Mutating a minibinder against a Microbacterium pyridoxamine 5'-phosphate oxidase family protein

The target was a pyridoxamine 5'-phosphate oxidase family protein from Microbacterium.

Target sequence: MGTVDINAVAEHARAYGFAYLITITKHQRVHTSVVHPEFTDHAVTIPGASDRARTNAGAHPDVSLVWPPPNATGYSLIVDGTADGQDAAALRIAPSRAILHRPATEPTAPGAGDGCVQDCIEL

Starting binder: SDDEDDFDFFDVDFSEFNGKYSLAEDLEMLIQALESLASFAKGKMRKRLKRALRYLYKKLKKAIS

This is the structural model for those sequences.
Amino acid sequence: MGTVDINAVAEHARAYGFAYLITITKHQRVHTSVVHPEFTDHAVTIPGASDRARTNAGAHPDVSLVWPPPNATGYSLIVDGTADGQDAAALRIAPSRAILHRPATEPTAPGAGDGCVQDCIEL
Amino acid sequence: SDDEDDFDFFDVDFSEFNGKYSLAEDLEMLIQALESLASFAKGKMRKRLKRALRYLYKKLKKAIS
Repeated sequence: MGTVDINAVAEHARAYGFAYLITITKHQRVHTSVVHPEFTDHAVTIPGASDRARTNAGAHPDVSLVWPPPNATGYSLIVDGTADGQDAAALRIAPSRAILHRPATEPTAPGAGDGCVQDCIEL
Repeated sequence: SDDEDDFDFFDVDFSEFNGKYSLAEDLEMLIQALESLASFAKGKMRKRLKRALRYLYKKLKKAIS
């Protein structure tokens, strides 16, 4: 529970071009940046994270990544996690949840017990 | 202006997409991403996402007008 199969995430991510990194500012507002996350055996890393994203993640470590689908009918790949390591230019994120999500016309996601109420596939 | 001040909270660098996507297309992609997060967000996070979405929809309207 709470352990994410990072290799499965990495494999799915290969079908996407980039991700949005979602952080929270000190004024409690959403900040987004375009990133190209990388995967190790244990973590997601974001090389070249912007100064603002690194500052936000240091103060509010709960972050999200969203890889948007190439078209509106595809799944987004969403990873929630905790920023738990950093150097001057990069973030390390320990993933806590990974899902594939798209809007559903009917409830069709029987495995969506963790607050995913639409068409979701937990990885 | 309000648009420029609000945009300072969104460090979105579209330069990687410049020449490939219009500003409107870039905004639509980001809006879709935040709508997906908002669909299962609760409490403070939902409020934060909805605020960001209101800003982005306003920017999109200007971009296509």

All structures and effects described here were computed by modelling the complex and rating its interface, and none was measured.

Round 1 tried F17N+F40V, and predicted affinity rose, making this the running best. In the binder's first helix, Phe40 had rested on target Ile78, Ile99 and His101. Val40 kept Ile99, reached Cys116 and made a backbone hydrogen bond to Arg97, so a smaller hydrophobe may fit better there. Binder loop residue Asn17 only grazed target Phe18 and Val34, which Phe17 had covered. Neither mutation was tested alone.

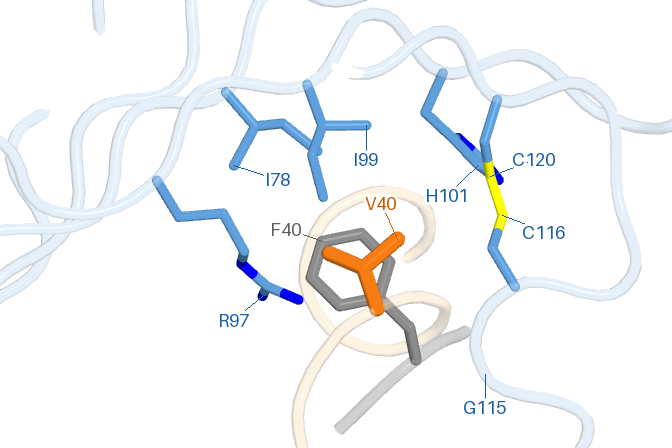
F40V near target Arg97, Ile99 and His101, with the old side chain gray, the new one orange and target residues blue. Here and below, any dashes link polar atoms that lie close in one sampled model; only those that persist from model to model count as bonds in the text.

Round 2, D6G+F10I+Y57R, left predicted affinity about the same and was not kept. On the binder's strand, Ile10 lay against target Val30 and Thr32, where Phe10 had only brushed Thr32, but the closer fit brought no evident benefit. Binder positions 6 and 57 had no lasting contact before or after.

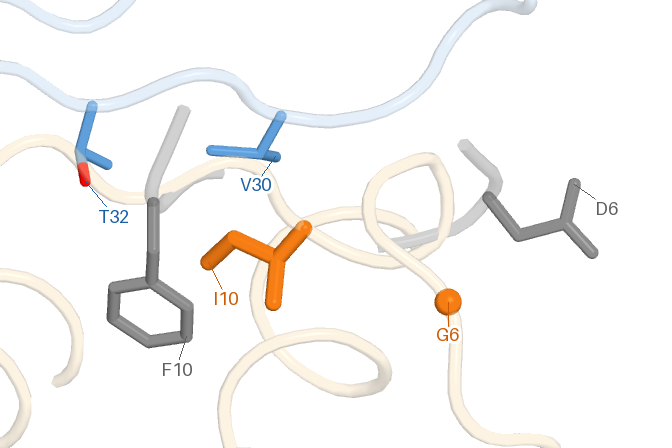
F10I and D6G with target Val30 and Thr32, the old binder overlaid on the new pose.

With D11Y+L34R+L37V+R51H in round 3, predicted affinity fell sharply, and the set was dropped. Binder Tyr11 and His51 lost their predecessors' contacts with target His31 and Arg29, while Val37 traded target Ser64 for Ile78. Binder Arg34 hydrogen-bonded to target Thr32 but left Ile22, and its charge was plausibly a poor match for that hydrophobic patch.

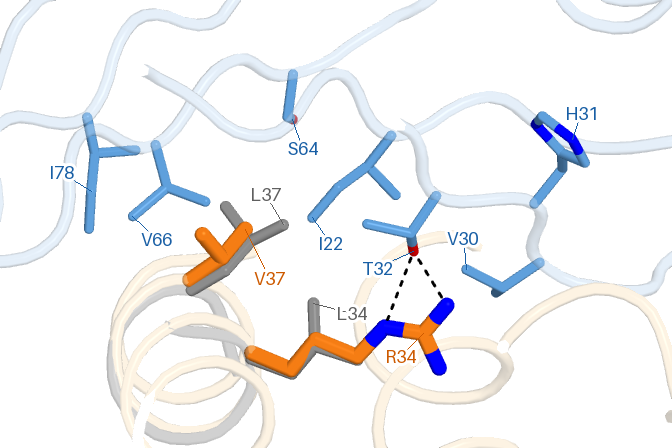
L37V and L34R beside target Ile22, Thr32 and Val66.

Round 4 tested F10I+K58R, and predicted affinity held steady, so the running best stood. Binder Ile10 again settled against target Val30 and Thr32, while position 58 in the second helix stayed off the interface.

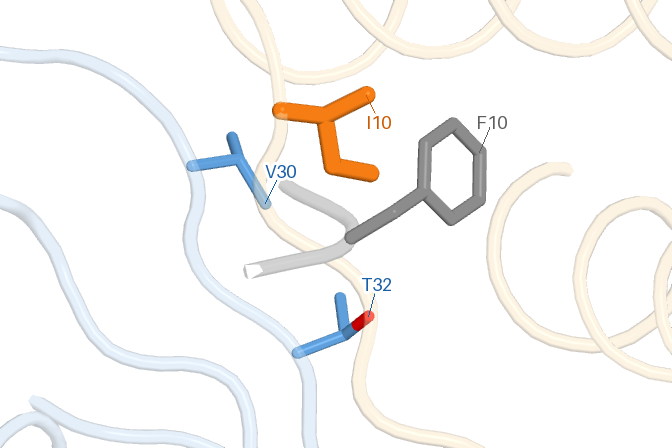
F10I at target Val30 and Thr32, with the old binder superimposed on the new pose.

A33L+S36T, in round 5, sent predicted affinity down steeply and was discarded. In the binder's first helix, Ser36 had hydrogen-bonded to target Ser76 and His101, and Thr36 made neither bond despite its hydroxyl. Binder Leu33 kept alanine's contacts with target Tyr20 and Val66 and added Thr32, but binder Leu30 lost its backbone hydrogen bond to Tyr20. The extra bulk may have shifted the helix on the target's sheet.

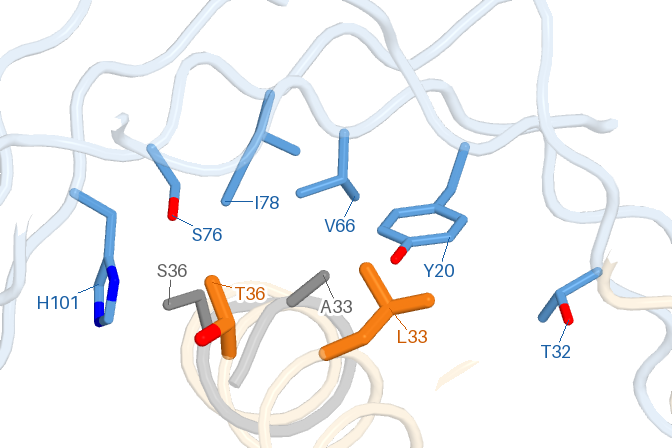
S36T and A33L facing target Tyr20, Val66, Ser76 and His101.

Round 6 brought F7L+F9Q, which hardly moved predicted affinity and was set aside. In the binder's opening loop, Gln9 gained a hydrogen bond to target Arg29, while position 7 lost its faint contact with that residue. Such a bond may do little more than replace one to water.

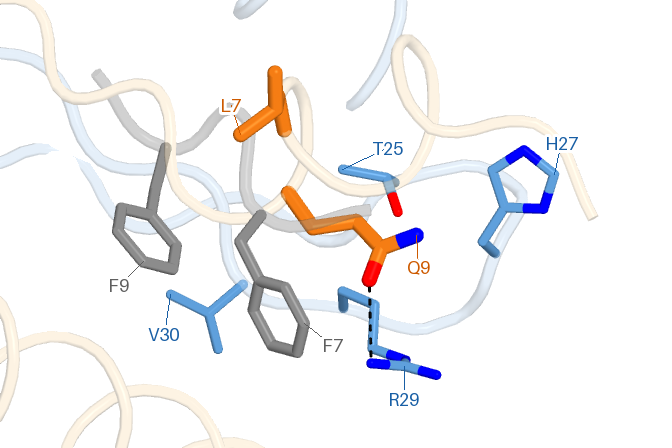
F9Q and F7L near target Arg29 and Val30, the old binder overlaid on the new pose.

After D6L+F14H+S36L in round 7, predicted affinity fell, and the running best stayed. Binder Leu36 touched target His101, Arg102 and Pro103, but its side chain could not supply serine's hydrogen bonds, a likely cost. Binder His14 also lost the light contact Phe14 had with target Tyr20 and Val34, and position 6 remained unengaged.

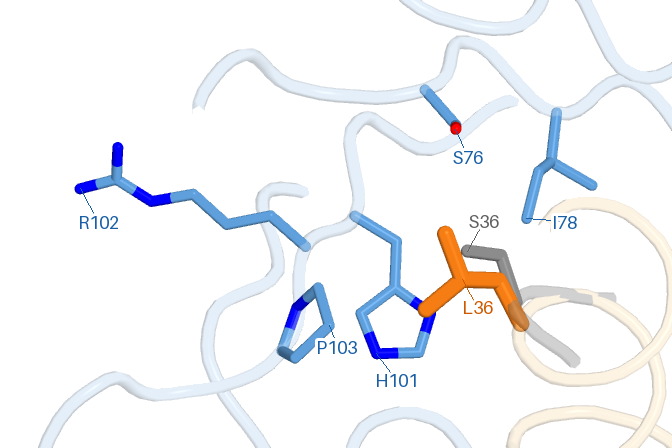
S36L among target Ser76, His101, Arg102 and Pro103.

Round 8 combined F10I+D11E+S39A, and predicted affinity rose, so all three were carried forward. Binder Asp11 had simply leaned on target His31. Glu11 kept that contact, paired its backbone with target Val30 and Thr32, and formed a salt bridge with Arg52, probably helped by its longer reach. Binder Ala39 stayed against target His101 but lacked serine's bond to Gln118. Since sets containing F10I had twice been neutral, D11E seemed the likeliest contributor, though it was not isolated.

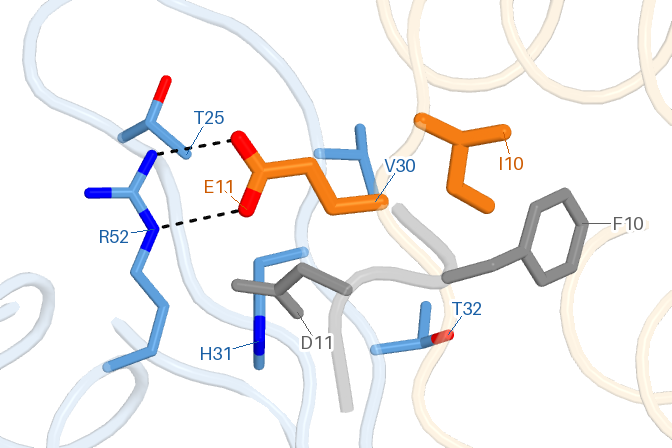
D11E and F10I with target Val30, His31, Thr32 and Arg52, the old binder overlaid on the new pose.

In round 9, N17M+A33V+S36T produced a large fall in predicted affinity and was rejected. Binder Met17 added contact with target Phe18, but Thr36 again lacked the bonds to target Ser76 and His101. Binder Val33 still met target Tyr20 and Val66, yet the bond from binder Leu30 to Tyr20 vanished as in round 5. Crowding was again plausible, although the effects at 33 and 36 could not be separated.

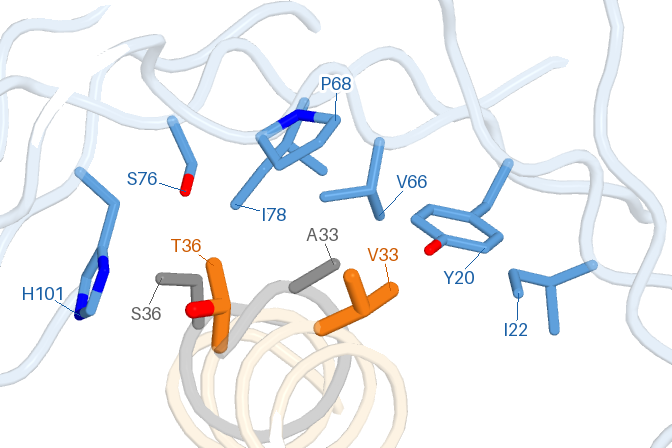
S36T and A33V with target Tyr20, Val66, Ile78 and His101.

Round 10 introduced F7V+F9Q+E16G+Y55W, and predicted affinity rose, giving a new running best. The contacts did not explain why. Binder Gln9 lost a backbone pairing with target Val30, and Gly16 had less contact with target Val34 than glutamate had. Binder position 7 still only skimmed target Arg29, and position 55 still had no stable partner.

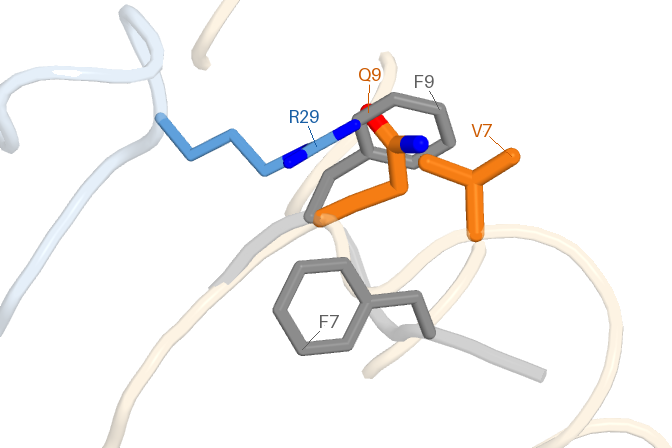
F9Q and F7V beside target Arg29.

D8P+Q32V made no real difference to predicted affinity in round 11 and was not adopted. Binder Pro8 gave up a backbone hydrogen bond to target Arg29. Binder Val32 stayed on target Pro69 but lost glutamine's bond to the Ala72 backbone, suggesting that both bonds were dispensable.

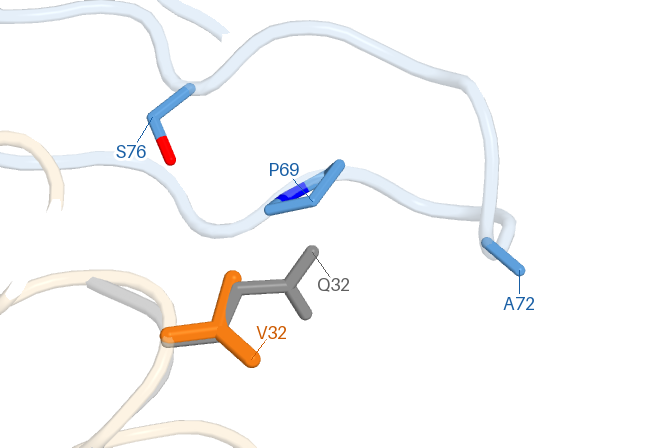
Q32V near target Pro69, Ala72 and Ser76.

Round 12, S1N+K61R, left predicted affinity level and the running best in place. Both positions lay near the binder's ends, and neither engaged the target before or after.

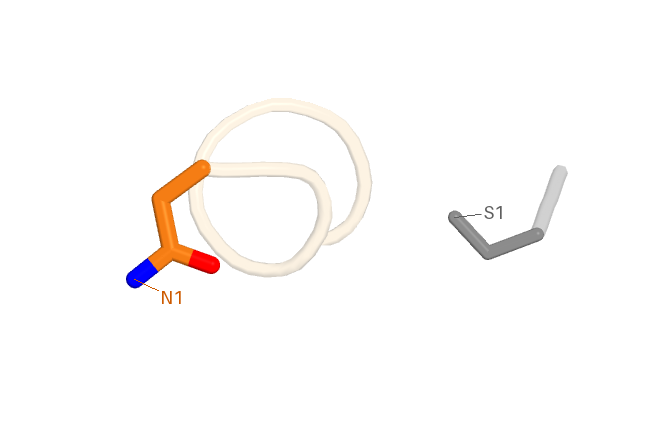
S1N with the old binder overlaid on the new pose and no target residue near enough to draw.

Under D13S+L30Y+R48D+L49Q in round 13, predicted affinity fell heavily, and the mutations were dropped. The variant could not be placed reliably, so its contacts were unknown. Previously, binder Asp13 had paired its backbone with target Thr32 and Val34, Leu30 had sat on target Tyr20 and Thr32, and Leu49 had grazed target Val30. Binder Arg48 had contacted target Ile24 and Gln28, a reach that a short aspartate would probably lack.

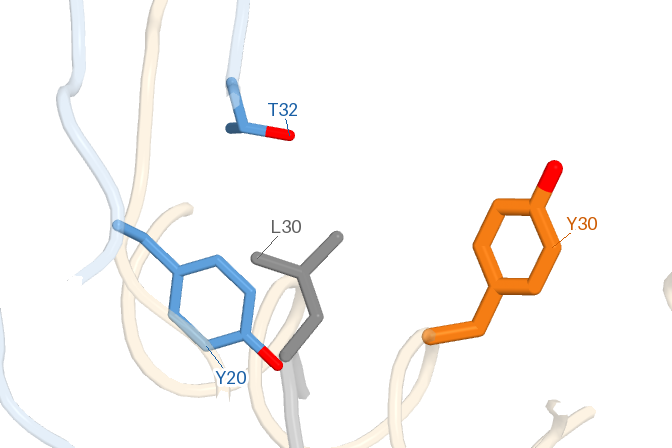
L30Y near target Tyr20 and Thr32, the variant overlaid on the earlier design's pose.

Round 14 tried F14Y+L30I+L34I+V40P, which lowered predicted affinity greatly and was not kept. Binder Tyr14 left target Tyr20, Ile30 lost the backbone bond to that same tyrosine, and Ile34 loosened from target Ile22. Binder Pro40 lost both target Ile99 and the bond to Arg97. Proline and beta-branched residues suit helices less well than leucine, so the first helix may have been distorted.

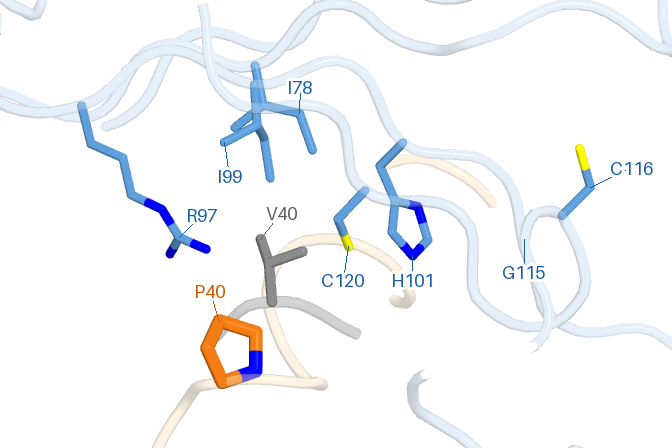
V40P beside target Arg97, Ile99 and His101.

With D8P+K42S in round 15, predicted affinity was essentially unchanged, and the running best remained. Binder Pro8 again shed the bond to target Arg29 at no apparent cost, and loop position 42 had no steady partner either way.

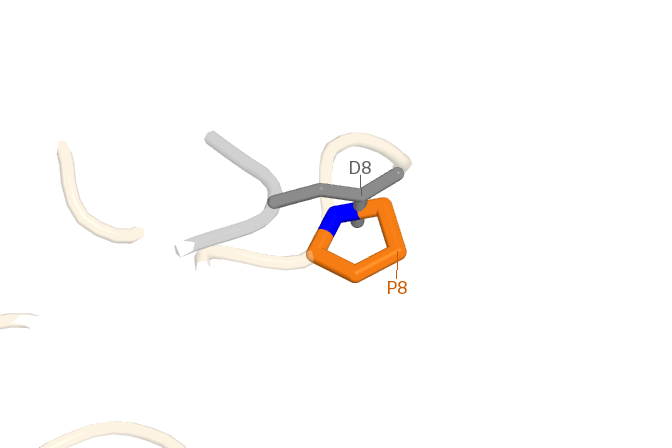
D8P, with no target residue close enough to show.

Round 16 applied L30F+L34R+A41H+R48V, and a steep fall in predicted affinity ruled it out. Binder Phe30 still touched target Tyr20 and Thr32 but lost the backbone bond, while Val48 largely withdrew from target Ile24 and Gln28. New hydrogen bonds from binder His41 to target Asp80 and from binder Arg34 to target Thr32 evidently did not compensate. Arg34 kept target Ile22 this time, again putting charge among hydrophobic groups.

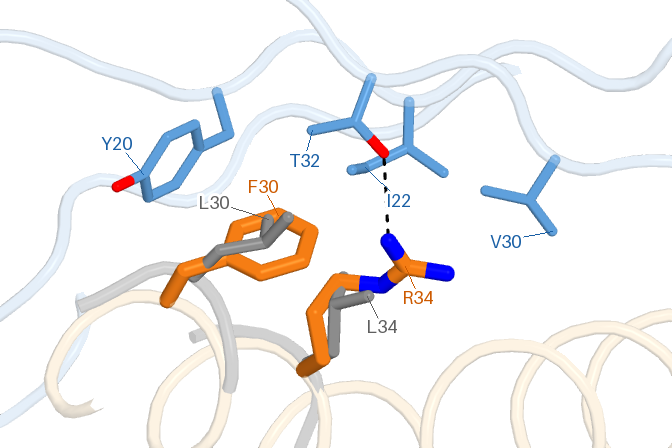
L30F and L34R against target Tyr20, Ile22 and Thr32.

In round 17, I10N+L30W+S36Q made predicted affinity fall and was discarded. Binder Asn10 exchanged hydrophobic contact for a bond to the target Val30 backbone. Binder Trp30 kept the backbone bond to target Tyr20 and added a hydrogen bond to Thr32, but no longer nestled against the tyrosine. Binder Gln36 bonded to target His101 but, like every replacement tried there, not to Ser76.

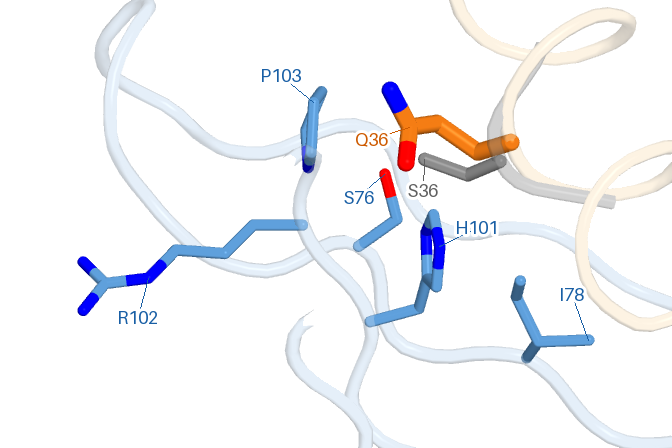
S36Q among target Ser76, His101 and Pro103.

The best design overall came from round 10, with predicted affinity far above the start and a confidently modelled interface. It carried F7V+F9Q+F10I+D11E+E16G+F17N+S39A+F40V+Y55W.

Final binder: SDDEDDVDQIEVDFSGNNGKYSLAEDLEMLIQALESLAAVAKGKMRKRLKRALRWLYKKLKKAIS

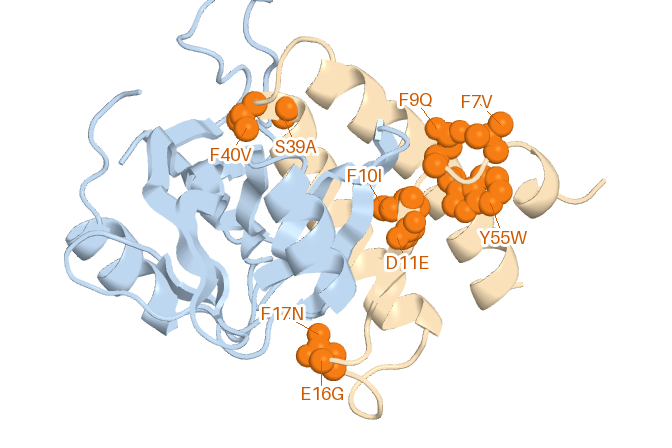
The whole final complex, with the target pale blue, the binder pale orange and mutated side chains as orange spheres.

For this target, the predictions favored a binder strand paired with the target backbone from Val30 to Val34 through binder Glu11 and Asp13, with the glutamate also reaching target Arg52. On the first helix they favored leucines at 30, 34 and 37 over target Tyr20, Ile22 and Val66, a small alanine at 33, a serine at 36 bonding to target Ser76 and His101, and a compact valine at 40 by target Arg97 and Ile99. On the second helix they favored keeping the long Arg48 against target Ile24 and Gln28.

The binder's ends and the tested parts of its opening loop were tolerant. The predictions disfavored sets with larger residues at binder 33 or 36, aromatics or isoleucine at 30, arginine or isoleucine at 34, proline at 40, or short side chains at 48. Because every round combined mutations, each single-position preference remains an inference.